Engineer: The target is the Immunity MXAN-0049 protein domain-containing protein from Flavobacteriaceae, possibly just one domain of it: MKQKAFILKRSKDAWGHIDFMKNQEGAIHVPFEGDDYIRLNTMDIKIVDFPFQICFASDFSIIPMIDYPHNDLNLDILSQKMLSVFKDLDDFKYNEIPVIMFDHKEMEAYHIEQGELLEDLQRRNEDYIAIQLLDYTDVFDRENSEYEEDFLDPDEVGDIDKLVLKWPKKGFPPLFRLDESATKLFVSEQAKNALEAANIKGCEFEEVEVSG

The starting design is a helical minibinder of 71 residues: MSPKAQEVKGIVHELIEILMAQAEKYGDTALYNKLDNMRDKLPEVTELDVLEEVKMKIIRKQQYLHEKYIA

The predicted pose of the binder on its target:
Amino acid sequence: MKQKAFILKRSKDAWGHIDFMKNQEGAIHVPFEGDDYIRLNTMDIKIVDFPFQICFASDFSIIPMIDYPHNDLNLDILSQKMLSVFKDLDDFKYNEIPVIMFDHKEMEAYHIEQGELLEDLQRRNEDYIAIQLLDYTDVFDRENSEYEEDFLDPDEVGDIDKLVLKWPKKGFPPLFRLDESATKLFVSEQAKNALEAANIKGCEFEEVEVSG
Amino acid sequence: MSPKAQEVKGIVHELIEILMAQAEKYGDTALYNKLDNMRDKLPEVTELDVLEEVKMKIIRKQQYLHEKYIA
């Protein structure tokens, strides 16, 4: 029986209400001297260890109620609870990127804006992790999808006007990406149901057409 | 072009150059030439969502290169 798949999105609950940046982010990167956005955006993590946690500011009155927070680095930050739901369903390949959150109100009270000064703060939250998913699944249906060639690389899929996935023989993985649309994160119907059953907060699911 | 799009374009440009150096080091001429062409076209891309997608796809090419030549 063909299973459904969904695009995993952040719901409006995943957005914090942090006035200090007017963007209502769930978590805001706190720069640390020596931070390198290239390093944060590359797959060199396994070769070049992250020697420290990536620091974020969040609103501690809100963040404990959000398992899938929006953030200004566009990392896949999950609560440990949310990650455990996926891990209980199947094995998948990913890199862990350590994350620590600090209370933005404490930071403001002590006028702390840089990571090197965070050592004096008392309120810390390590219940979150960033992941870099390595399991890309070959399920883009080129015959039934409608798309344009990528402008930068004509061998690649560019803008997708209609997204259709092929039903794979063994079913969809709980959590996966497509090479054809790498910014989208997908979940199986089984994973969606498990996240809902575990009362995971901050997720929204958009059903994707499945062929086959 | 928005300030965020300018930031992401800068990251994409840096990633392309890093990956071109790696492709040259390993003698992967096809990948090198593809990346060089992408670099030449990058100035024409202005939309943030397009730049974010390109960033992710370049990260995937780095994963491929790592698995092929290093692992």

Where do they meet?

Analyst: Binder helix 1 lies against the target's Ile38 and Thr42, and helix 2 against its acidic loop around Phe151 and Leu152. Helix 3 reaches the target's Asn41 to Asp44, Tyr136, and the loop from Arg177 to Thr183. All structures and binding effects here are computed predictions, not experimental findings.

Engineer: Every substitution is in the binder, and the start is our current lead. Take glutamate 44 to methionine with glutamate 53 to tryptophan. Glu44 rests on the target's Phe151, while Glu53 hydrogen-bonds to its Thr183 and the backbone of Ala182 and Thr183. Is binding gained or reduced?

Analyst: Sharply reduced, in the prediction. The model cannot place this mutant reliably. Tryptophan may be too bulky and cannot copy a carboxylate's hydrogen bonds, but the methionine could contribute too.

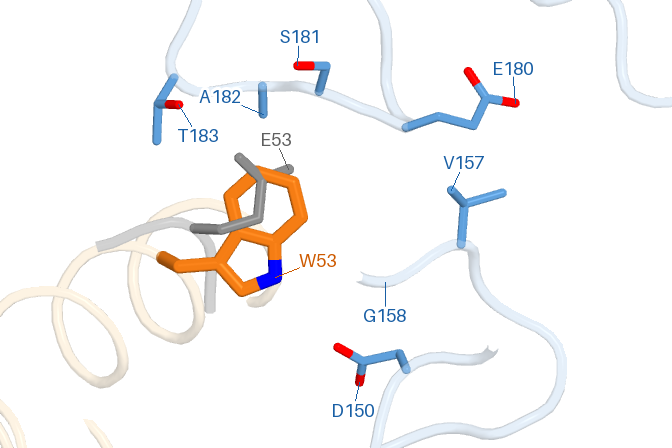
Glutamate 53 to tryptophan near target Ser181, Ala182 and Thr183, with the old side chain gray, the new one orange and target residues blue. In every panel, a dashed line is a polar contact in that particular model; the description keeps to bonds found in a majority of the models.

Engineer: In helix 1, Lys4 hydrogen-bonds to the target's Asp72 backbone and Ile11 contacts its Ile38. Say what lysine 4 to tyrosine with isoleucine 11 to histidine does to the interaction.

Analyst: It loosens the predicted interaction. Tyr4 only grazes the target, and His11 shifts to the target's Tyr37. Losing a hydrogen bond and a hydrophobic pairing plausibly explains it.

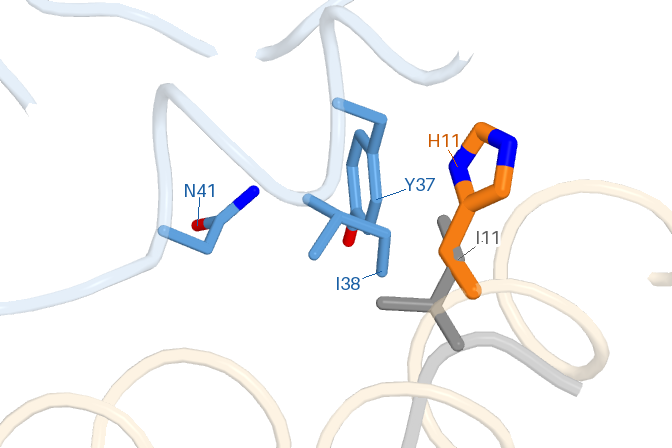
Isoleucine 11 to histidine beside target Tyr37, Ile38 and Asn41.

Engineer: Now glutamate 44 to leucine, over the target's Phe151, with arginine 60 to lysine. Arg60 lies on the target's Tyr136 and forms a salt bridge with its Asp179. Is binding better, or not?

Analyst: Not. It's predicted to be worse. Both new residues keep those partners, so the contacts don't explain it. Arginine's flat guanidinium may suit an aromatic ring and a carboxylate better than lysine's amine.

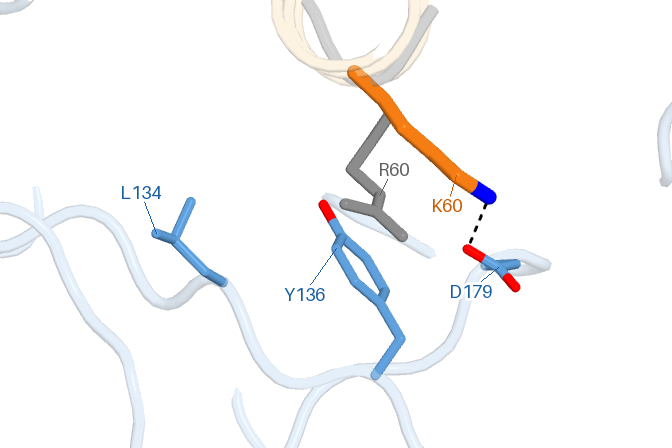
Arginine 60 to lysine among target Leu134, Tyr136 and Asp179.

Engineer: In helix 3, Gln62 hydrogen-bonds to the target's Asp44 and Met43 backbone, while Tyr64 has no stable partner. Would glutamine 62 to phenylalanine with tyrosine 64 to lysine strengthen the grip?

Analyst: Yes, it greatly strengthens predicted binding, and this mutant becomes the current lead. Phe62 settles on the target's Thr42, as does the binder's Ile18, and Lys64 pairs with the target's Asp179. Added nonpolar contact and charge pairing could both help.

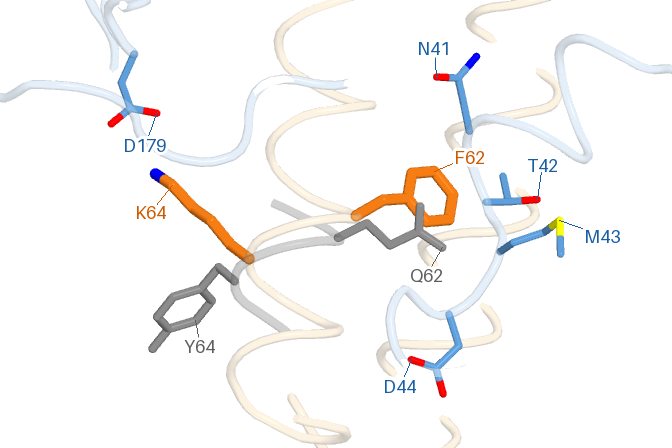
Glutamine 62 to phenylalanine and tyrosine 64 to lysine, with target Thr42, Asp44 and Asp179.

Engineer: Next is glutamate 53 to aspartate with arginine 60 to lysine, at the contacts with the target's Thr183 loop and its Tyr136 and Asp179. Rank that against the current lead.

Analyst: The lead is predicted to bind far more strongly. No dependable bound structure emerges for the mutant. Both charges are preserved, so length and shape probably matter: aspartate may fall short of the target backbone.

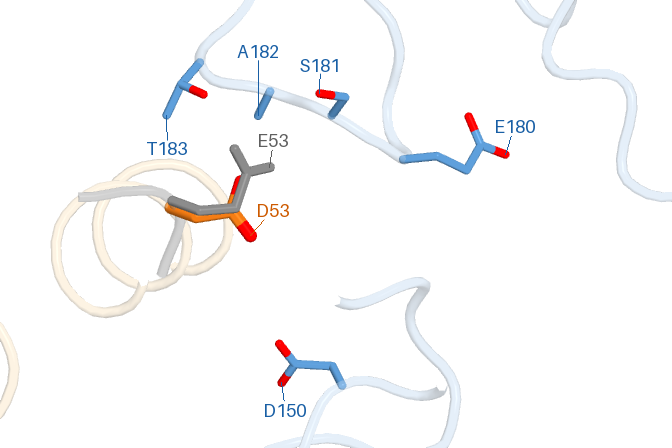
Glutamate 53 to aspartate near target Asp150, Ala182 and Thr183.

Engineer: Gln63 now touches the target's Leu134, and Lys64 bridges to its Asp179. With glutamine 63 to glutamate and lysine 64 to tyrosine, does the binder hold on as well as before?

Analyst: No, the model has it holding on far less well. Glu63 hardly reaches the target's Leu134, and Tyr64 forms no lasting contact. Removing a positive charge while adding a negative one probably suits this acidic surface poorly.

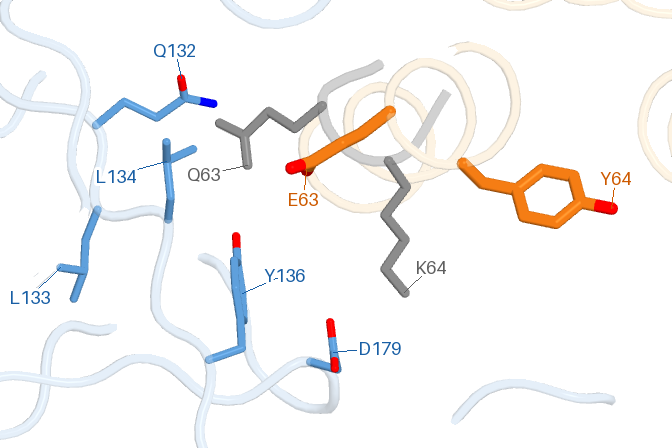
Glutamine 63 to glutamate and lysine 64 to tyrosine, with target Leu134, Tyr136 and Asp179.

Engineer: Ile59 sits against the target's Tyr37 and Asn41, and Phe62 against its Thr42. Is binding gained or reduced with isoleucine 59 to leucine and phenylalanine 62 to proline?

Analyst: Greatly reduced, as modelled. Leu59 retains only the target's Asn41, Pro62 has no firm contact, and the binder's Leu15 and Ile18 lose their packing. Proline lacks the backbone hydrogen a helix needs, so it may distort helix 3.

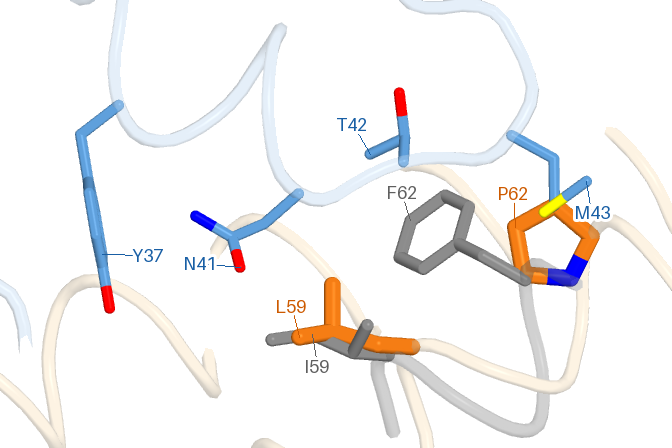
Isoleucine 59 to leucine and phenylalanine 62 to proline, with target Tyr37, Asn41 and Thr42.

Engineer: Arg60 and Lys64 share the target's Asp179. Say what arginine 60 to lysine with lysine 64 to arginine does to the interaction.

Analyst: It loosens it considerably in the prediction. Both salt bridges survive, though the binder's Ile18 and Gln63 lose contacts. The cause is unclear, but the two basic residues don't appear interchangeable.

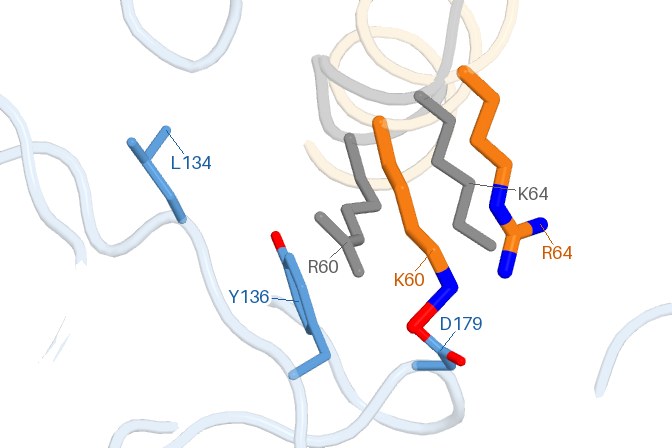
Arginine 60 to lysine and lysine 64 to arginine around target Tyr136 and Asp179.

Engineer: Lys34 forms salt bridges with the target's Asp153 and Asp155. His66 touches its Asp44 and hydrogen-bonds to its Met43 backbone. Is binding better after lysine 34 to asparagine and histidine 66 to leucine, or not?

Analyst: Not. It's expected to be much worse. Asn34 manages a hydrogen bond to the target's Asp153 but cannot offset the loop's charge, and Leu66 just brushes the target's Lys46. Either loss could be responsible.

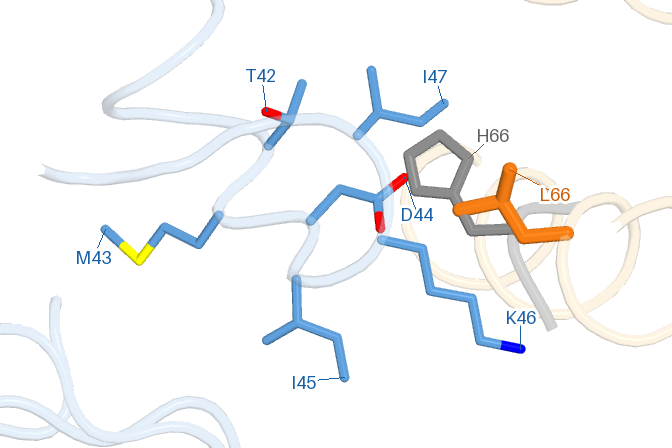
Histidine 66 to leucine near target Met43, Asp44 and Lys46.

Engineer: Gln22 skims the target's Thr42, and Val54 rests on its Leu152. Would glutamine 22 to lysine with valine 54 to alanine strengthen the grip?

Analyst: Yes, predicted binding strengthens, and both substitutions join the current lead. Lys22 forms a salt bridge with the target's Asp44, and the binder's Gln63 picks up the target's Met43. Ala54 has little contact with Leu152, so the new charge pair is the likelier benefit, though it isn't tested alone.

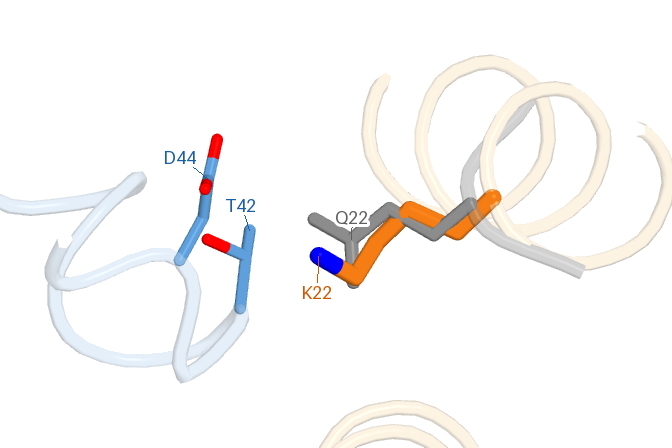
Glutamine 22 to lysine beside target Thr42 and Asp44.

Engineer: Glu53 hydrogen-bonds to the target's Ala182 and Thr183, and Met56 lies against those and its Arg177. Rank glutamate 53 to lysine with methionine 56 to glutamate against the current lead.

Analyst: The lead is far stronger in the prediction. Lys53 pairs with the target's Asp159 and Glu56 with its Arg177, but the backbone hydrogen bonds vanish, and the binder's Ile18, Lys22 and Phe62 lose their partners. New salt bridges apparently can't repay that.

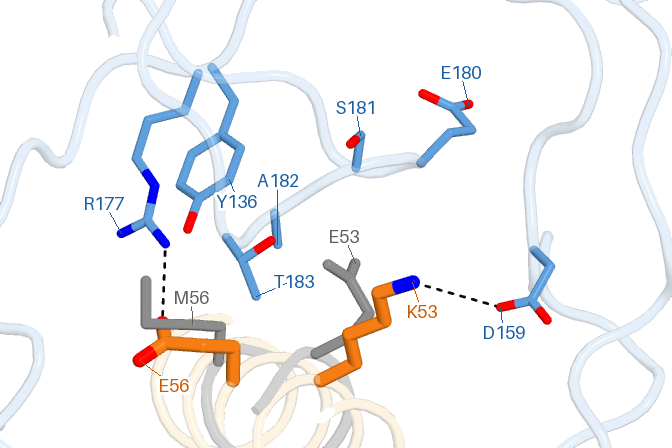
Glutamate 53 to lysine and methionine 56 to glutamate, with target Asp159, Arg177 and Thr183.

Engineer: Ile18 contacts the target's Thr42, and Val45 its Phe151 and Leu152. Does the mutant with isoleucine 18 to leucine and valine 45 to tryptophan hold on as well?

Analyst: No, its predicted hold is much weaker. Leu18 makes only glancing contact, Trp45 loses the target's Leu152, and the binder's Lys41 loses its hydrogen bond to the target's Phe151 backbone. A large ring may crowd that loop.

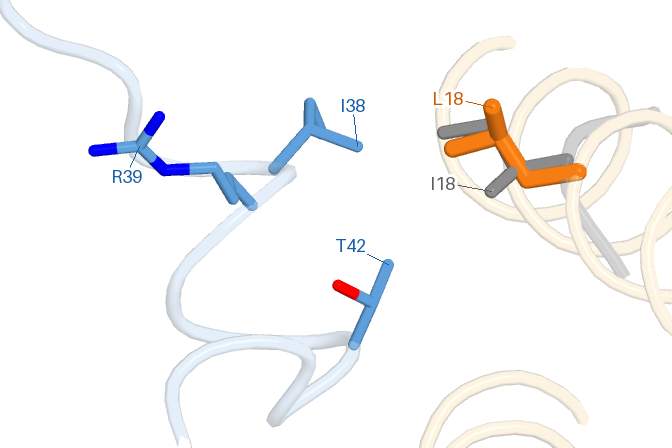
Isoleucine 18 to leucine beside target Ile38, Arg39 and Thr42.

Engineer: Leu15 touches the target's Ile38, and Glu52 hydrogen-bonds to its Asn74. Is binding gained or reduced with leucine 15 to phenylalanine and glutamate 52 to glutamine?

Analyst: Neither; predicted binding is about unchanged, so the lead stays. Gln52 keeps the hydrogen bond, and Phe15 spreads across the target's Tyr37, Ile38, Asn41 and Thr42. The binder's Met56 and Gln63 lose some packing, which may offset that.

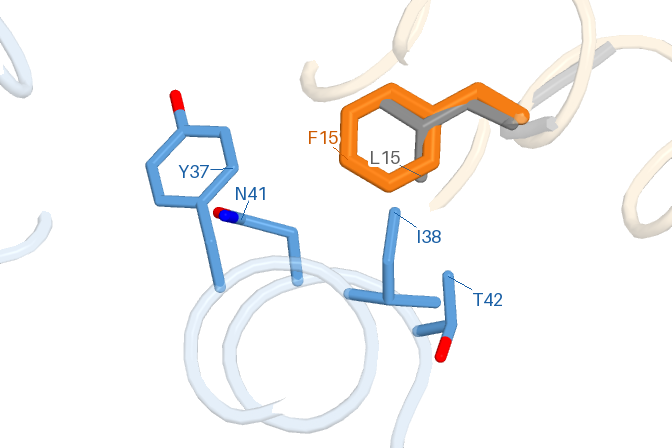
Leucine 15 to phenylalanine against target Tyr37, Ile38, Asn41 and Thr42.

Engineer: Say what glutamate 52 to arginine with arginine 60 to valine does, at the contacts with the target's Asn74, Tyr136 and Asp179.

Analyst: It loosens the modelled interaction. Arg52 gives up the bond to the target's Asn74, while Val60 still touches Tyr136 but has no charge for Asp179. Both losses probably count.

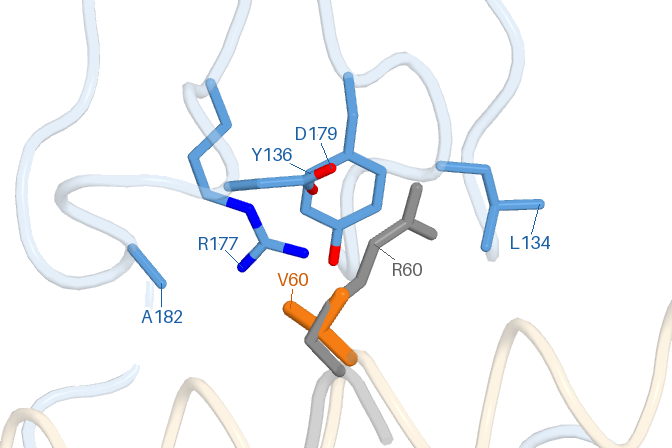
Arginine 60 to valine near target Tyr136, Arg177 and Asp179.

Engineer: Lys41 lies along the target's Phe151 and Leu152, bonding to the Phe151 backbone, and His66 now touches its Met43. Is binding better after lysine 41 to glutamate and histidine 66 to asparagine, or not?

Analyst: Not. The prediction is worse. Asn66 hydrogen-bonds to the target's Met43 backbone, but Glu41 scarcely meets the acidic loop. A carboxylate cannot donate lysine's hydrogen bond and is probably repelled there.

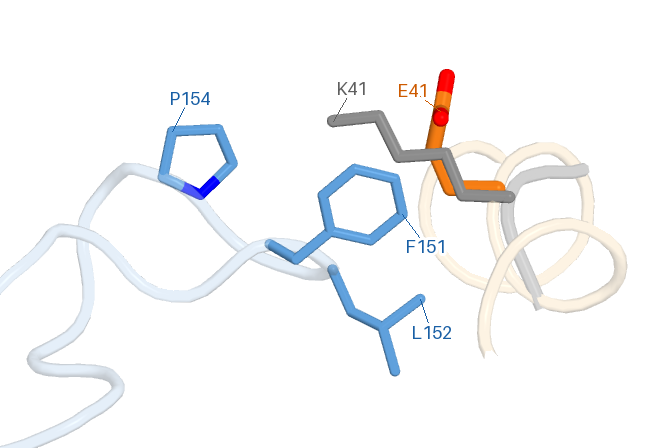
Lysine 41 to glutamate beside target Phe151, Leu152 and Pro154.

Engineer: Lys22 pairs with the target's Asp44, and Glu53 with its Thr183 loop. Would lysine 22 to tryptophan with glutamate 53 to aspartate strengthen the grip?

Analyst: No, it weakens the predicted grip. Trp22 finds no consistent partner. Asp53 loses the hydrogen bonds and sits near the target's Asp150, where like charges presumably repel.

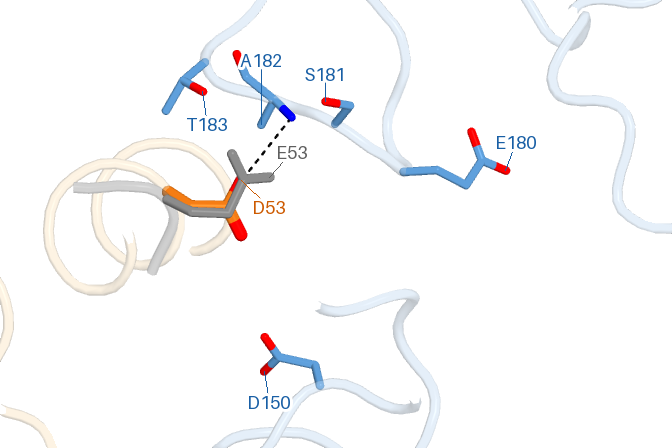
Glutamate 53 to aspartate with target Asp150, Ser181 and Thr183.

Engineer: Val45 contacts the target's Phe151 and Leu152, and Gln63 its Met43 and Leu134. Rank valine 45 to arginine with glutamine 63 to glutamate against the current lead.

Analyst: The lead wins by a wide predicted margin. Glu63 trades its packing for a hydrogen bond to the target's Gln132. Arg45, like tryptophan earlier, loses the target's Leu152, and the binder's Lys41 again loses its backbone bond, suggesting position 45 needs something compact.

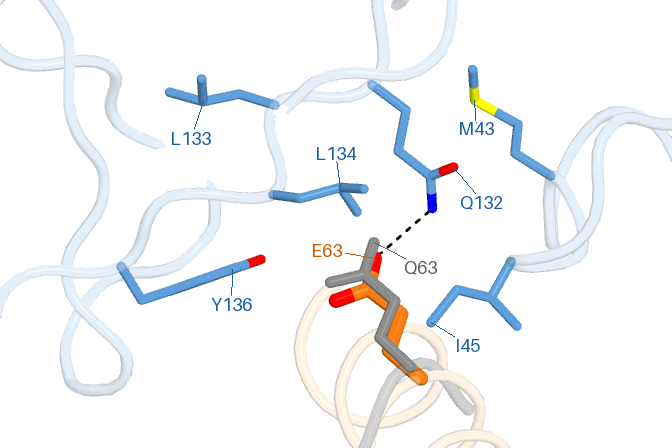
Glutamine 63 to glutamate among target Met43, Gln132 and Leu134.

Engineer: Take glutamate 53 to leucine with arginine 60 to lysine, again facing the target's Thr183 loop and its Tyr136 and Asp179. Does this mutant hold on as well?

Analyst: No, it's predicted to hold far less well. Lys60 keeps its partners, while Leu53 touches the target's Thr183 without hydrogen bonding. Packing alone seems a poor substitute there, though the lysine may share the blame.

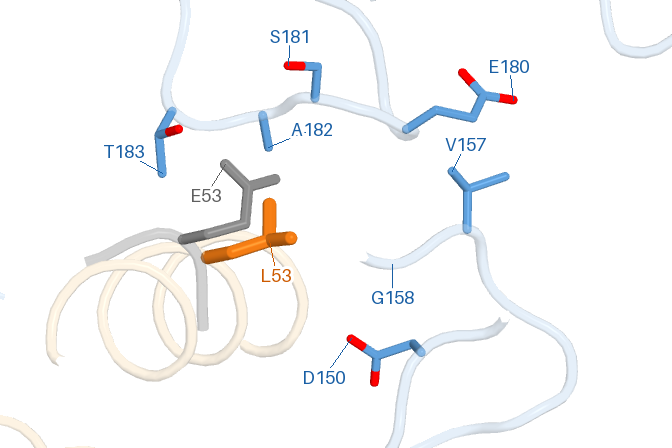
Glutamate 53 to leucine near target Ser181, Ala182 and Thr183.

Engineer: Which design comes out best?

Analyst: The one with glutamine 22 to lysine, valine 54 to alanine, glutamine 62 to phenylalanine and tyrosine 64 to lysine. It is predicted to bind far better than the start, with a confidently modelled interface: MSPKAQEVKGIVHELIEILMAKAEKYGDTALYNKLDNMRDKLPEVTELDVLEEAKMKIIRKFQKLHEKYIA

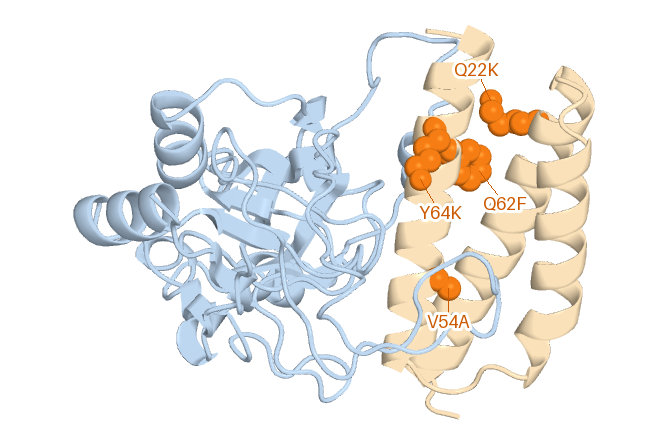
The whole final complex, with the target pale blue, the binder pale orange and side chains that differ from the start as orange spheres.

Engineer: What does this target want from a binder?

Analyst: Substitutions come in pairs, so single-position preferences are inferences. The predictions favor positive charges facing the target's aspartates: Lys22 at Asp44, Lys34 at Asp153 and Asp155, and Arg60 and Lys64 at Asp179. They favor Glu53, long enough to hydrogen-bond to the target's Ala182 and Thr183 backbone, and Lys41 as a donor to its Phe151 backbone.

They also favor nonpolar binder residues at 11, 15, 18 and 62 along the target's Ile38 to Thr42, a compact Val45 against its Phe151 and Leu152, and a neutral Gln63. Phe15 with Gln52 appears tolerated. They disfavor replacing Glu53 or Arg60, even with the same charge, along with large side chains at 45, glutamate at 41 or 63, and proline within helix 3.